# Shaping a minibinder for a group II intron maturase domain

The starting design is a minibinder of 73 residues that lays two helices, three strands and their loops against a largely helical surface. Its target is a group II intron maturase-specific domain protein from Hyphomicrobiales.

Target sequence: MAEYLRRTTGLELSSEKTKVTSMTDGFEFLGFRFGIYWDKRYGYGPRAQIPKAKACDLRWKVKQLTGRNTSSSLGNKLKEINPILRGWANYYRHCAYAGRVFTSLDWYTGMRIWRWLRRKRPKARERDLWEAYQPSSRRTTRRLWREGPIEQHLLAWTPVCRFRRAWMETPDFAVSSGEPDA

Starting binder: DDDSLSEVVNMGGFPVAIRVPGKSPKAKKLMKKLKKMLKEIKKDWEGDDDDDDDEYDEFFEFLEDNAEVTVED

Co-folded model of the target and the binder:
């Protein structure tokens, strides 16, 4: 494995990274977690997944941007957050279970912005904040924080496809194991 | 048939459905644990917490491993 990766990528793996290289135990490379995983729909197969630490890093970044400093308008705050969310989603969109992680992170971000807004306007009633910053509060499928033309970017808006065959949009290994060819 | 447990929660202004696959005792345990963790987070969320988001990370990691989330309504 280490020699194959070195030949195909031009990288030389450290001995510590090779100590963790069992596919059944999983390992991390280039910010992805590789391993053999069970998928209810596709069975066992090799997959790239988003490392838990990377999702944690994004939550931490959002936390730092939605702290006790509430001097910015919501619109300007969203202008700071949105590029980070968009870039992160584009980097990880090919991972297994990316959509699940994206929806979870969108919920976290929404919670952080809500808490930030309550700190910004401590005397406002919650309904007043919803009306001011979710102007269409009756939306049945999409609730976003927004001010004027600037709305919260949702990671879940990013199209997902499995990393191995993203350019061809072919199924990953789990699908092929379930569909033998005559 | 739909073989899952589902709970709708409203936190942070977002109504969200949480689905745990199956209706086994294990699935019921997972849903109960999720609801307990969420209750603790909601309690801290309503307070004026400084930098104590470790419980949030634990919750979201557990959620991402065991459940699916969709935005409701």
């Amino acid at each position: 494995m280490a020699e194959y990766l070195r030949r195909t990528t031009g990288l030389e793996l450290s001995s510590e990274k090779t100590k963790v290289t069992s596919m059944t135990d999983g390992f991390e490379f280039l910010g992805f977690r590789f391993g053999i995983y069970w998928d209810k729909r596709y069975g066992y197969g090799p997959r790239a997944q988003i490392p838990k630490a990377k999702a944690c890093d994004l939550r931490w970044k959002v936390k730092q941007l939605t702290g006790r400093n509430t001097s910015s308008s919501l619109g300007n705050k969203l202008k700071e957050i949105n590029p980070i969310l968009r870039g992160w989603a584009n980097y990880y969109r090919h991972c297994a279970y990316a959509g699940r992680v994206f929806t979870s992170l969108d919920w976290y971000t929404g919670m952080r912005i809500w808490r930030w807004l309550r700190r910004k306007r401590p005397k406002a009633r919650e309904r007043d904040l919803w009306e001011a910053y979710q102007p269409s509060s009756r939306r049945t499928t999409r609730r976003l924080w927004r001010e004027g033309p600037i709305e919260q970017h949702l990671l879940a808006w990013t199209p997902v496809c499995r990393f191995r065959r993203a350019w061809m949009e072919t199924p990953d290994f789990a699908v092929s194991s379930g569909e033998p060819d005559a | 048939d739909d073989d899952s447990l589902s709970e709708v929660v409203n936190m942070g202004g977002f109504p969200v459905a949480i689905r745990v696959p199956g209706k086994s005792p294990k699935a019921k345990k997972l849903m109960k644990k999720l609801k307990k963790m969420l209750k603790e987070i909601k309690k801290d969320w309503e307070g004026d917490d400084d930098d104590d988001d470790d419980e949030y990370d634990e919750f979201f990691e557990f959620l991402e491993d065991n459940a699916e989330v969709t935005v409701e309504d």

Binder Val9, Val16, Ile18, Leu38, Phe59, Phe60 and Leu63 gather around target Trp107. Nearby, acidic binder residues pair with target Lys52, Arg59, Arg68 and Arg100.

All structures and binding effects here are predicted, not measured. Each trial makes replacements in the baseline, the best binder so far, and is compared with it.

## Trial 1: valine 71 to leucine

Problem: What does a longer side chain do in the third strand?

Solution: Predicted affinity rises. Val71 has no steady partner, whereas leucine packs against target Arg142 and Leu154 and makes a backbone hydrogen bond to Arg142. The extra reach probably helps, and Leu71 enters the baseline.

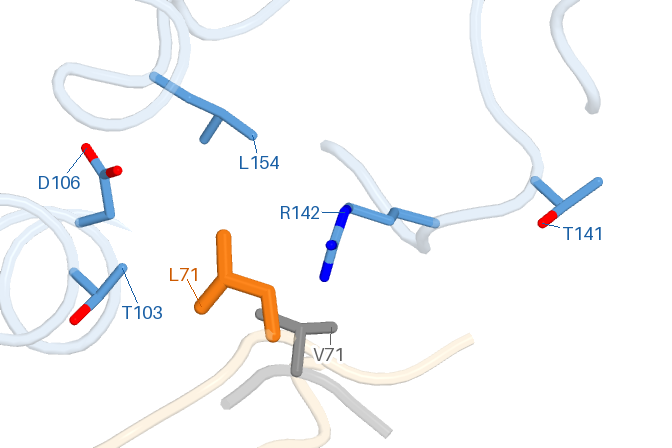
Valine 71 to leucine near target Arg142 and Leu154, with the old side chain gray, the new one orange and target residues blue. Dashes in these pictures mark polar contacts in a single prediction; the text counts only contacts that most of the models share.

## Trial 2: leucine 38 to alanine, glutamate 46 to tyrosine

Problem: How does the first helix take these replacements?

Solution: Computed binding goes down sharply. Alanine loses leucine's contact with target Trp107, while Tyr46 only grazes target Arg119, as glutamate did Arg118. The binder shifts, perhaps for want of that packing.

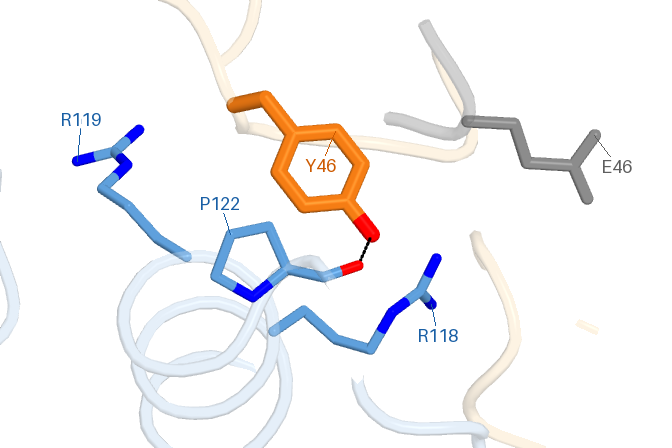
Glutamate 46 to tyrosine near target Arg118 and Arg119, with the old binder overlaid on the new pose.

## Trial 3: proline 15 to serine, aspartate 51 to proline

Problem: What if one loop loses a proline and another gains one?

Solution: Predicted affinity holds about steady. Ser15 gives up packing on target Arg143, and position 51 trades a faint touch on target Arg68 for others on Lys63 and Arg115. The baseline stays.

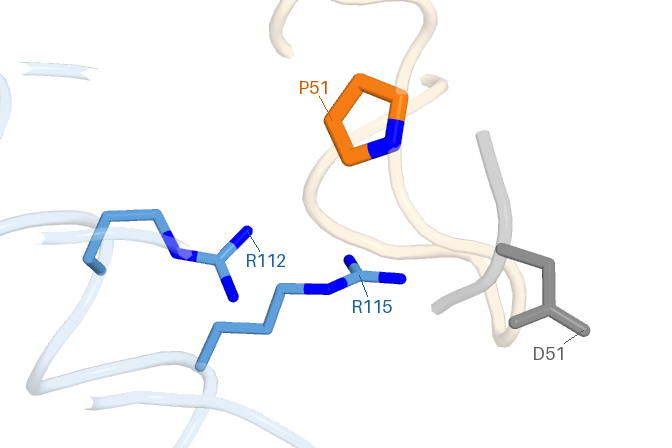
Aspartate 51 to proline near target Arg112 and Arg115, with the old binder overlaid on the new pose.

## Trial 4: aspartate 50 to serine, tyrosine 56 to leucine

Problem: What follows from removing a loop charge and a helix aromatic?

Solution: Computed binding goes up. Tyr56 only brushes the target in the baseline, but leucine settles against target Tyr108, Met111 and Arg112. Serine surrenders salt bridges to target Arg112, Arg115 and Arg119, while binder Asp53 picks up Arg115. Better nonpolar fit may outweigh the loss, though neither replacement is tested alone. Both carry forward.

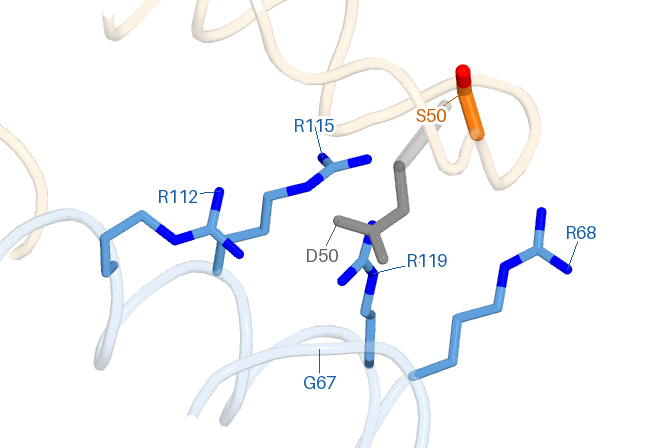
Aspartate 50 to serine near target Arg68, Arg112, Arg115 and Arg119.

## Trial 5: leucine 38 to arginine, glutamate 64 to isoleucine

Problem: Can one helix gain a charge while the other loses one?

Solution: Predicted affinity falls. Arg38 scarcely reaches target Trp107, and Ile64 cannot keep glutamate's salt bridge to target Arg59 or hydrogen bond to Ser104. Either loss could be responsible.

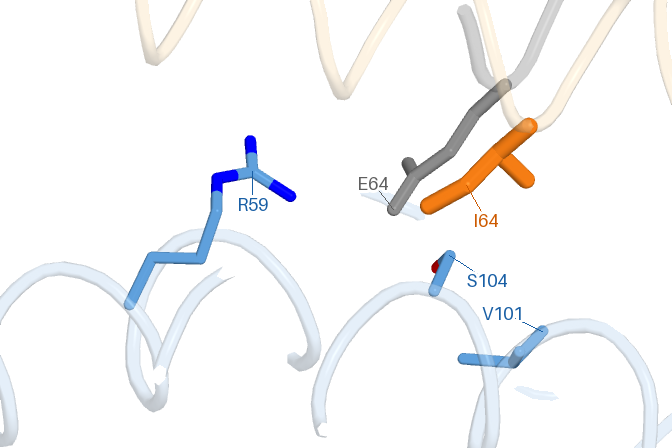
Glutamate 64 to isoleucine near target Arg59 and Ser104.

## Trial 6: methionine 11 to leucine, glycine 12 to glutamine

Problem: How do these neighboring loop replacements fare?

Solution: Computed binding goes down a long way. Leu11 keeps target Met111 but swaps Trp114 for Trp107. Gln12 packs on target Met111, Trp114 and Trp130, losing glycine's backbone hydrogen bond to Trp130. The added bulk may disturb the loop's fit.

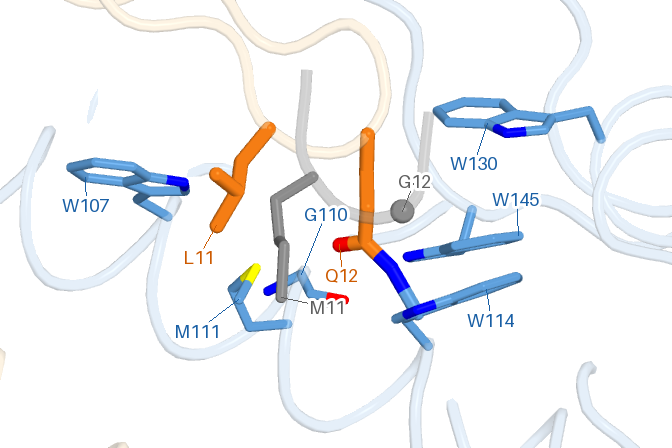
Methionine 11 to leucine and glycine 12 to glutamine near target Met111, Trp114 and Trp130.

## Trial 7: aspartate 73 to serine

Problem: Does the charge on the terminal side chain matter?

Solution: Predicted affinity is essentially unchanged. Aspartate skims target Thr141 and Arg142, and serine packs on Thr141. This position seems peripheral, and the baseline keeps Asp73.

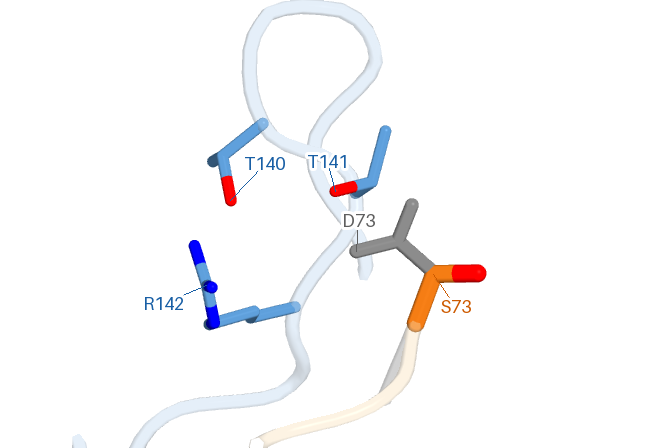
Aspartate 73 to serine near target Thr141 and Arg142.

## Trial 8: glutamate 46 to isoleucine, glutamate 72 to leucine

Problem: What happens when these acids turn nonpolar?

Solution: Computed binding stays level. Ile46 removes a negative charge near target Glu126, but Leu72 loses a backbone hydrogen bond to target Arg142. The effects may cancel or both be small. Neither replacement is kept.

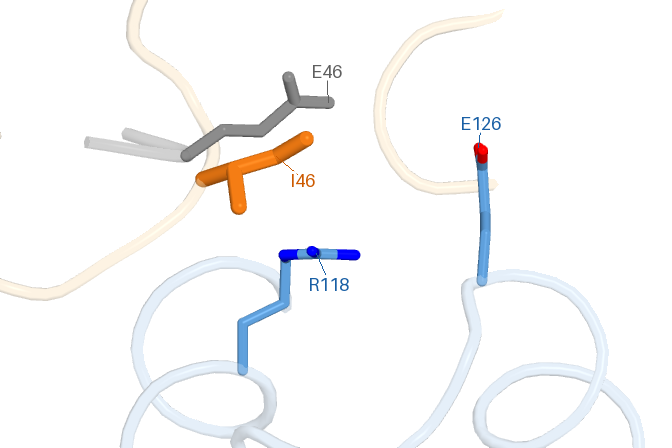
Glutamate 46 to isoleucine near target Arg118 and Glu126.

## Trial 9: phenylalanine 60 to arginine, glutamate 68 to arginine

Problem: How do arginines fare in the second helix and third strand?

Solution: Predicted affinity falls steeply, and no reliable pose emerges. In the baseline, Phe60 nestles among target Arg59, Ser104, Trp107, Tyr108 and Met111, while Glu68 pairs with target Arg100. Positive charges plausibly suit neither site.

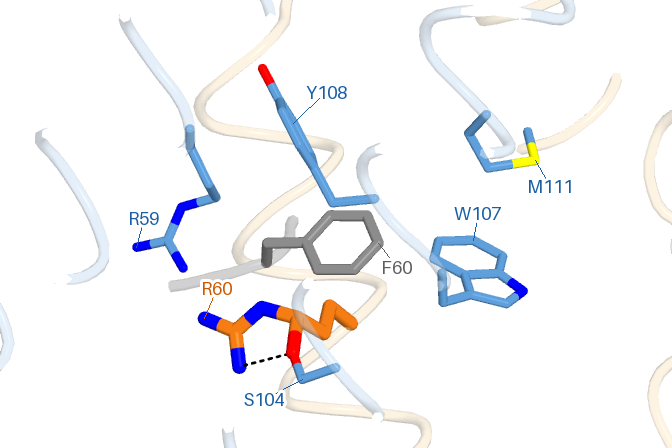
Phenylalanine 60 to arginine near target Arg59, Trp107 and Tyr108.

## Trial 10: aspartate 51 to glutamate

Problem: What does a longer acid do in this loop?

Solution: Computed binding hardly moves. A salt bridge to target Arg68 gives way to a backbone hydrogen bond with it, suggesting an adaptable loop. Asp51 remains.

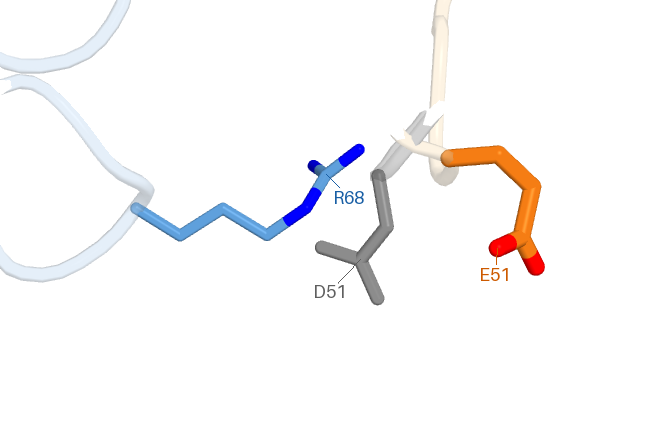
Aspartate 51 to glutamate beside target Arg68.

## Trial 11: glycine 12 to glutamine, aspartate 54 to glutamate

Problem: What if the loop glutamine accompanies a longer helix acid?

Solution: Predicted affinity falls. Gln12 exchanges the backbone bond to target Trp130 for one to Gln134 and packs on Trp114 and Trp145, while binder Met11 loses Trp114. Glu54 also drops aspartate's salt bridge to target Lys63, so the cause remains open.

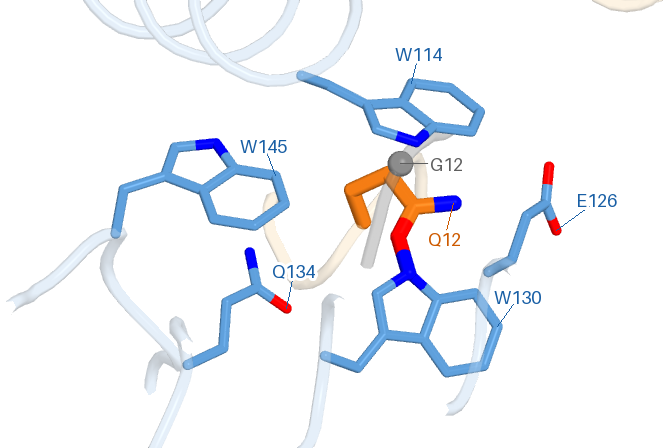
Glycine 12 to glutamine near target Trp114, Gln134 and Trp145.

## Trial 12: leucine 63 to proline

Problem: How does the second helix respond to proline?

Solution: Computed binding goes down heavily, with no dependable placement of the binder. Leu63 rests on target Trp107. Proline lacks both leucine's reach and the backbone hydrogen a helix needs, so it probably disrupts packing and fold together.

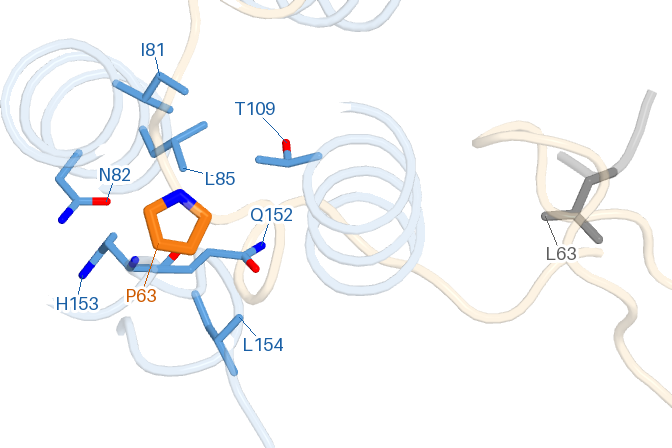
Leucine 63 to proline, with the variant overlaid on the earlier pose near target Ile81, Leu85 and Leu154.

## Trial 13: lysine 42 to tyrosine, leucine 56 to tyrosine

Problem: What does a tyrosine in each helix bring?

Solution: Predicted affinity falls substantially. Neither tyrosine finds a steady partner. Gone are Lys42's packing on target Trp114 and salt bridge to Glu126, along with Leu56's packing on target Tyr108, Met111 and Arg112. The rings apparently fit less well.

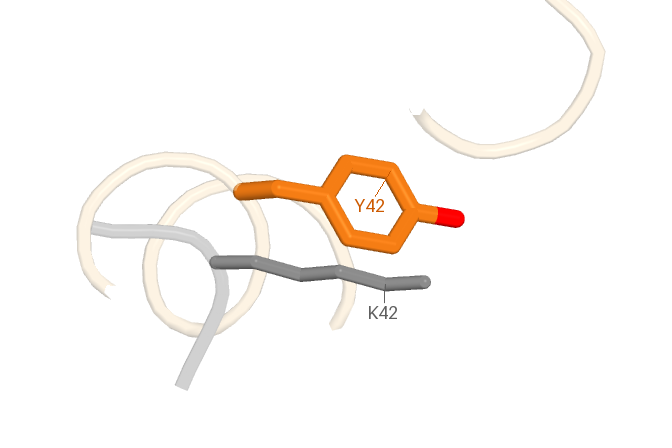
Lysine 42 to tyrosine, with the old binder overlaid on the new pose and no target residue close enough to draw.

## Trial 14: glycine 12 to histidine, leucine 38 to isoleucine

Problem: What comes of a ring in the loop and different branching in the first helix?

Solution: Computed binding goes down. His12 packs on target Met111 and Trp114 and hydrogen-bonds to Trp114 and Gln134, but the bond to Trp130 disappears. Binder Met11 again loses Trp114, suggesting crowding. Ile38 loses target Trp107, so shape may matter as well as hydrophobicity.

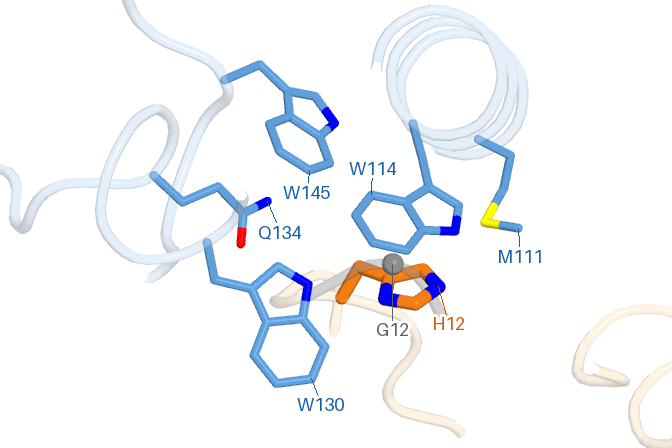
Glycine 12 to histidine near target Met111, Trp114 and Gln134.

## Trial 15: serine 50 to aspartate, leucine 71 to valine

Problem: What happens when these positions revert?

Solution: Predicted affinity falls. Asp50 gains a salt bridge to target Arg68, but Val71 keeps only target Thr103, releasing Arg142 and Leu154. Trial 1 suggests that the shorter valine is the likelier cause.

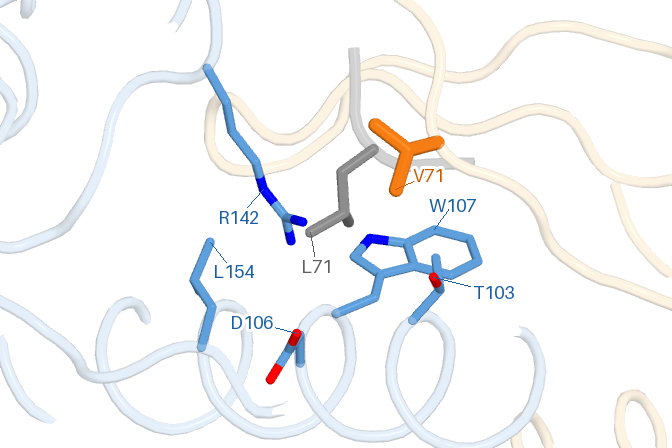
Leucine 71 to valine near target Thr103, Arg142 and Leu154.

## Trial 16: glutamate 68 to aspartate

Problem: Does acid length matter in the third strand?

Solution: Computed binding is much the same. Both acids pack on target Arg100 and form a salt bridge with it, so either length seems adequate. Glu68 stays.

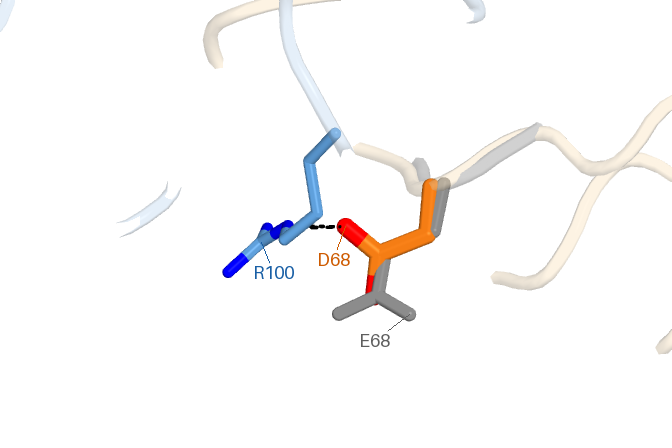
Glutamate 68 to aspartate beside target Arg100.

## Trial 17: serine 50 to asparagine, phenylalanine 60 to isoleucine

Problem: How do a loop amide and a branched helix residue fare?

Solution: Predicted affinity falls. Asn50 packs on target Arg68, which serine only grazes. Ile60 retains target Arg59 and Tyr108 but loses Ser104, Trp107 and Met111, probably because it covers less surface than the ring.

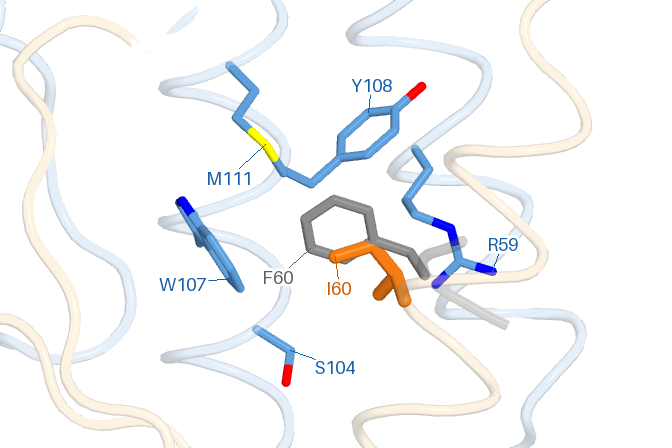
Phenylalanine 60 to isoleucine near target Arg59, Trp107, Tyr108 and Met111.

## Trial 18: phenylalanine 14 to methionine, glutamate 64 to aspartate

Problem: What do a flexible loop residue and a shorter helix acid bring?

Solution: Computed binding goes up. Met14 keeps target Trp107 and Gly110 but leaves Asp106. Asp64 preserves the salt bridge to target Arg59 and hydrogen bond to Ser104. These contacts do not explain the gain, although binder Asp53 and Asp57 add interactions with target Arg112. Both replacements are kept.

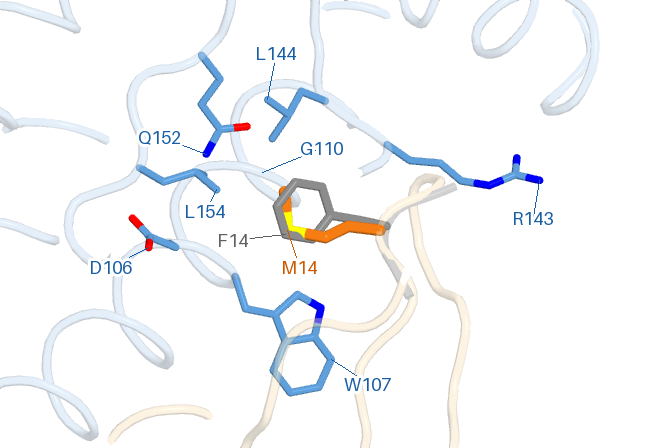
Phenylalanine 14 to methionine near target Asp106, Trp107 and Gly110.

## The resulting design

The best design carries Met14, Ser50, Leu56, Asp64 and Leu71. Its predicted affinity is far above the start's, and its interface is modelled confidently.

Final binder: DDDSLSEVVNMGGMPVAIRVPGKSPKAKKLMKKLKKMLKEIKKDWEGDDSDDDDELDEFFEFLDDNAEVTLED

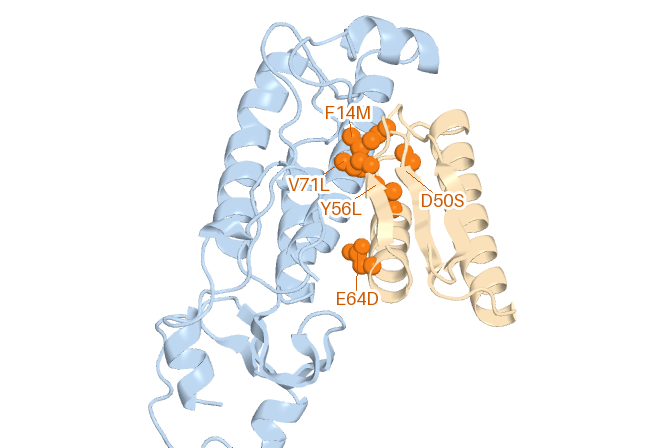
The whole final complex, target pale blue and binder pale orange, with side chains that differ from the start as orange spheres.

## What this target wants

The predictions favor nonpolar binder residues around target Trp107, including Met14, Leu38, aromatic Phe60 and Leu63. Binder Leu56 suits target Tyr108 and Met111, and Leu71 supplies the reach to target Arg142.

Around this core, they favor acids at binder positions 53, 54, 57, 64 and 68 facing the target's arginines and lysines, and binder Lys42 opposite target Glu126. Binder positions 51 and 73 appear tolerant.

They disfavor proline at binder position 63 and valine at 71. On evidence from paired replacements, they also argue against enlarging the binder's Gly12, replacing its Leu38 or Phe60, and adding arginines opposite this positively charged surface.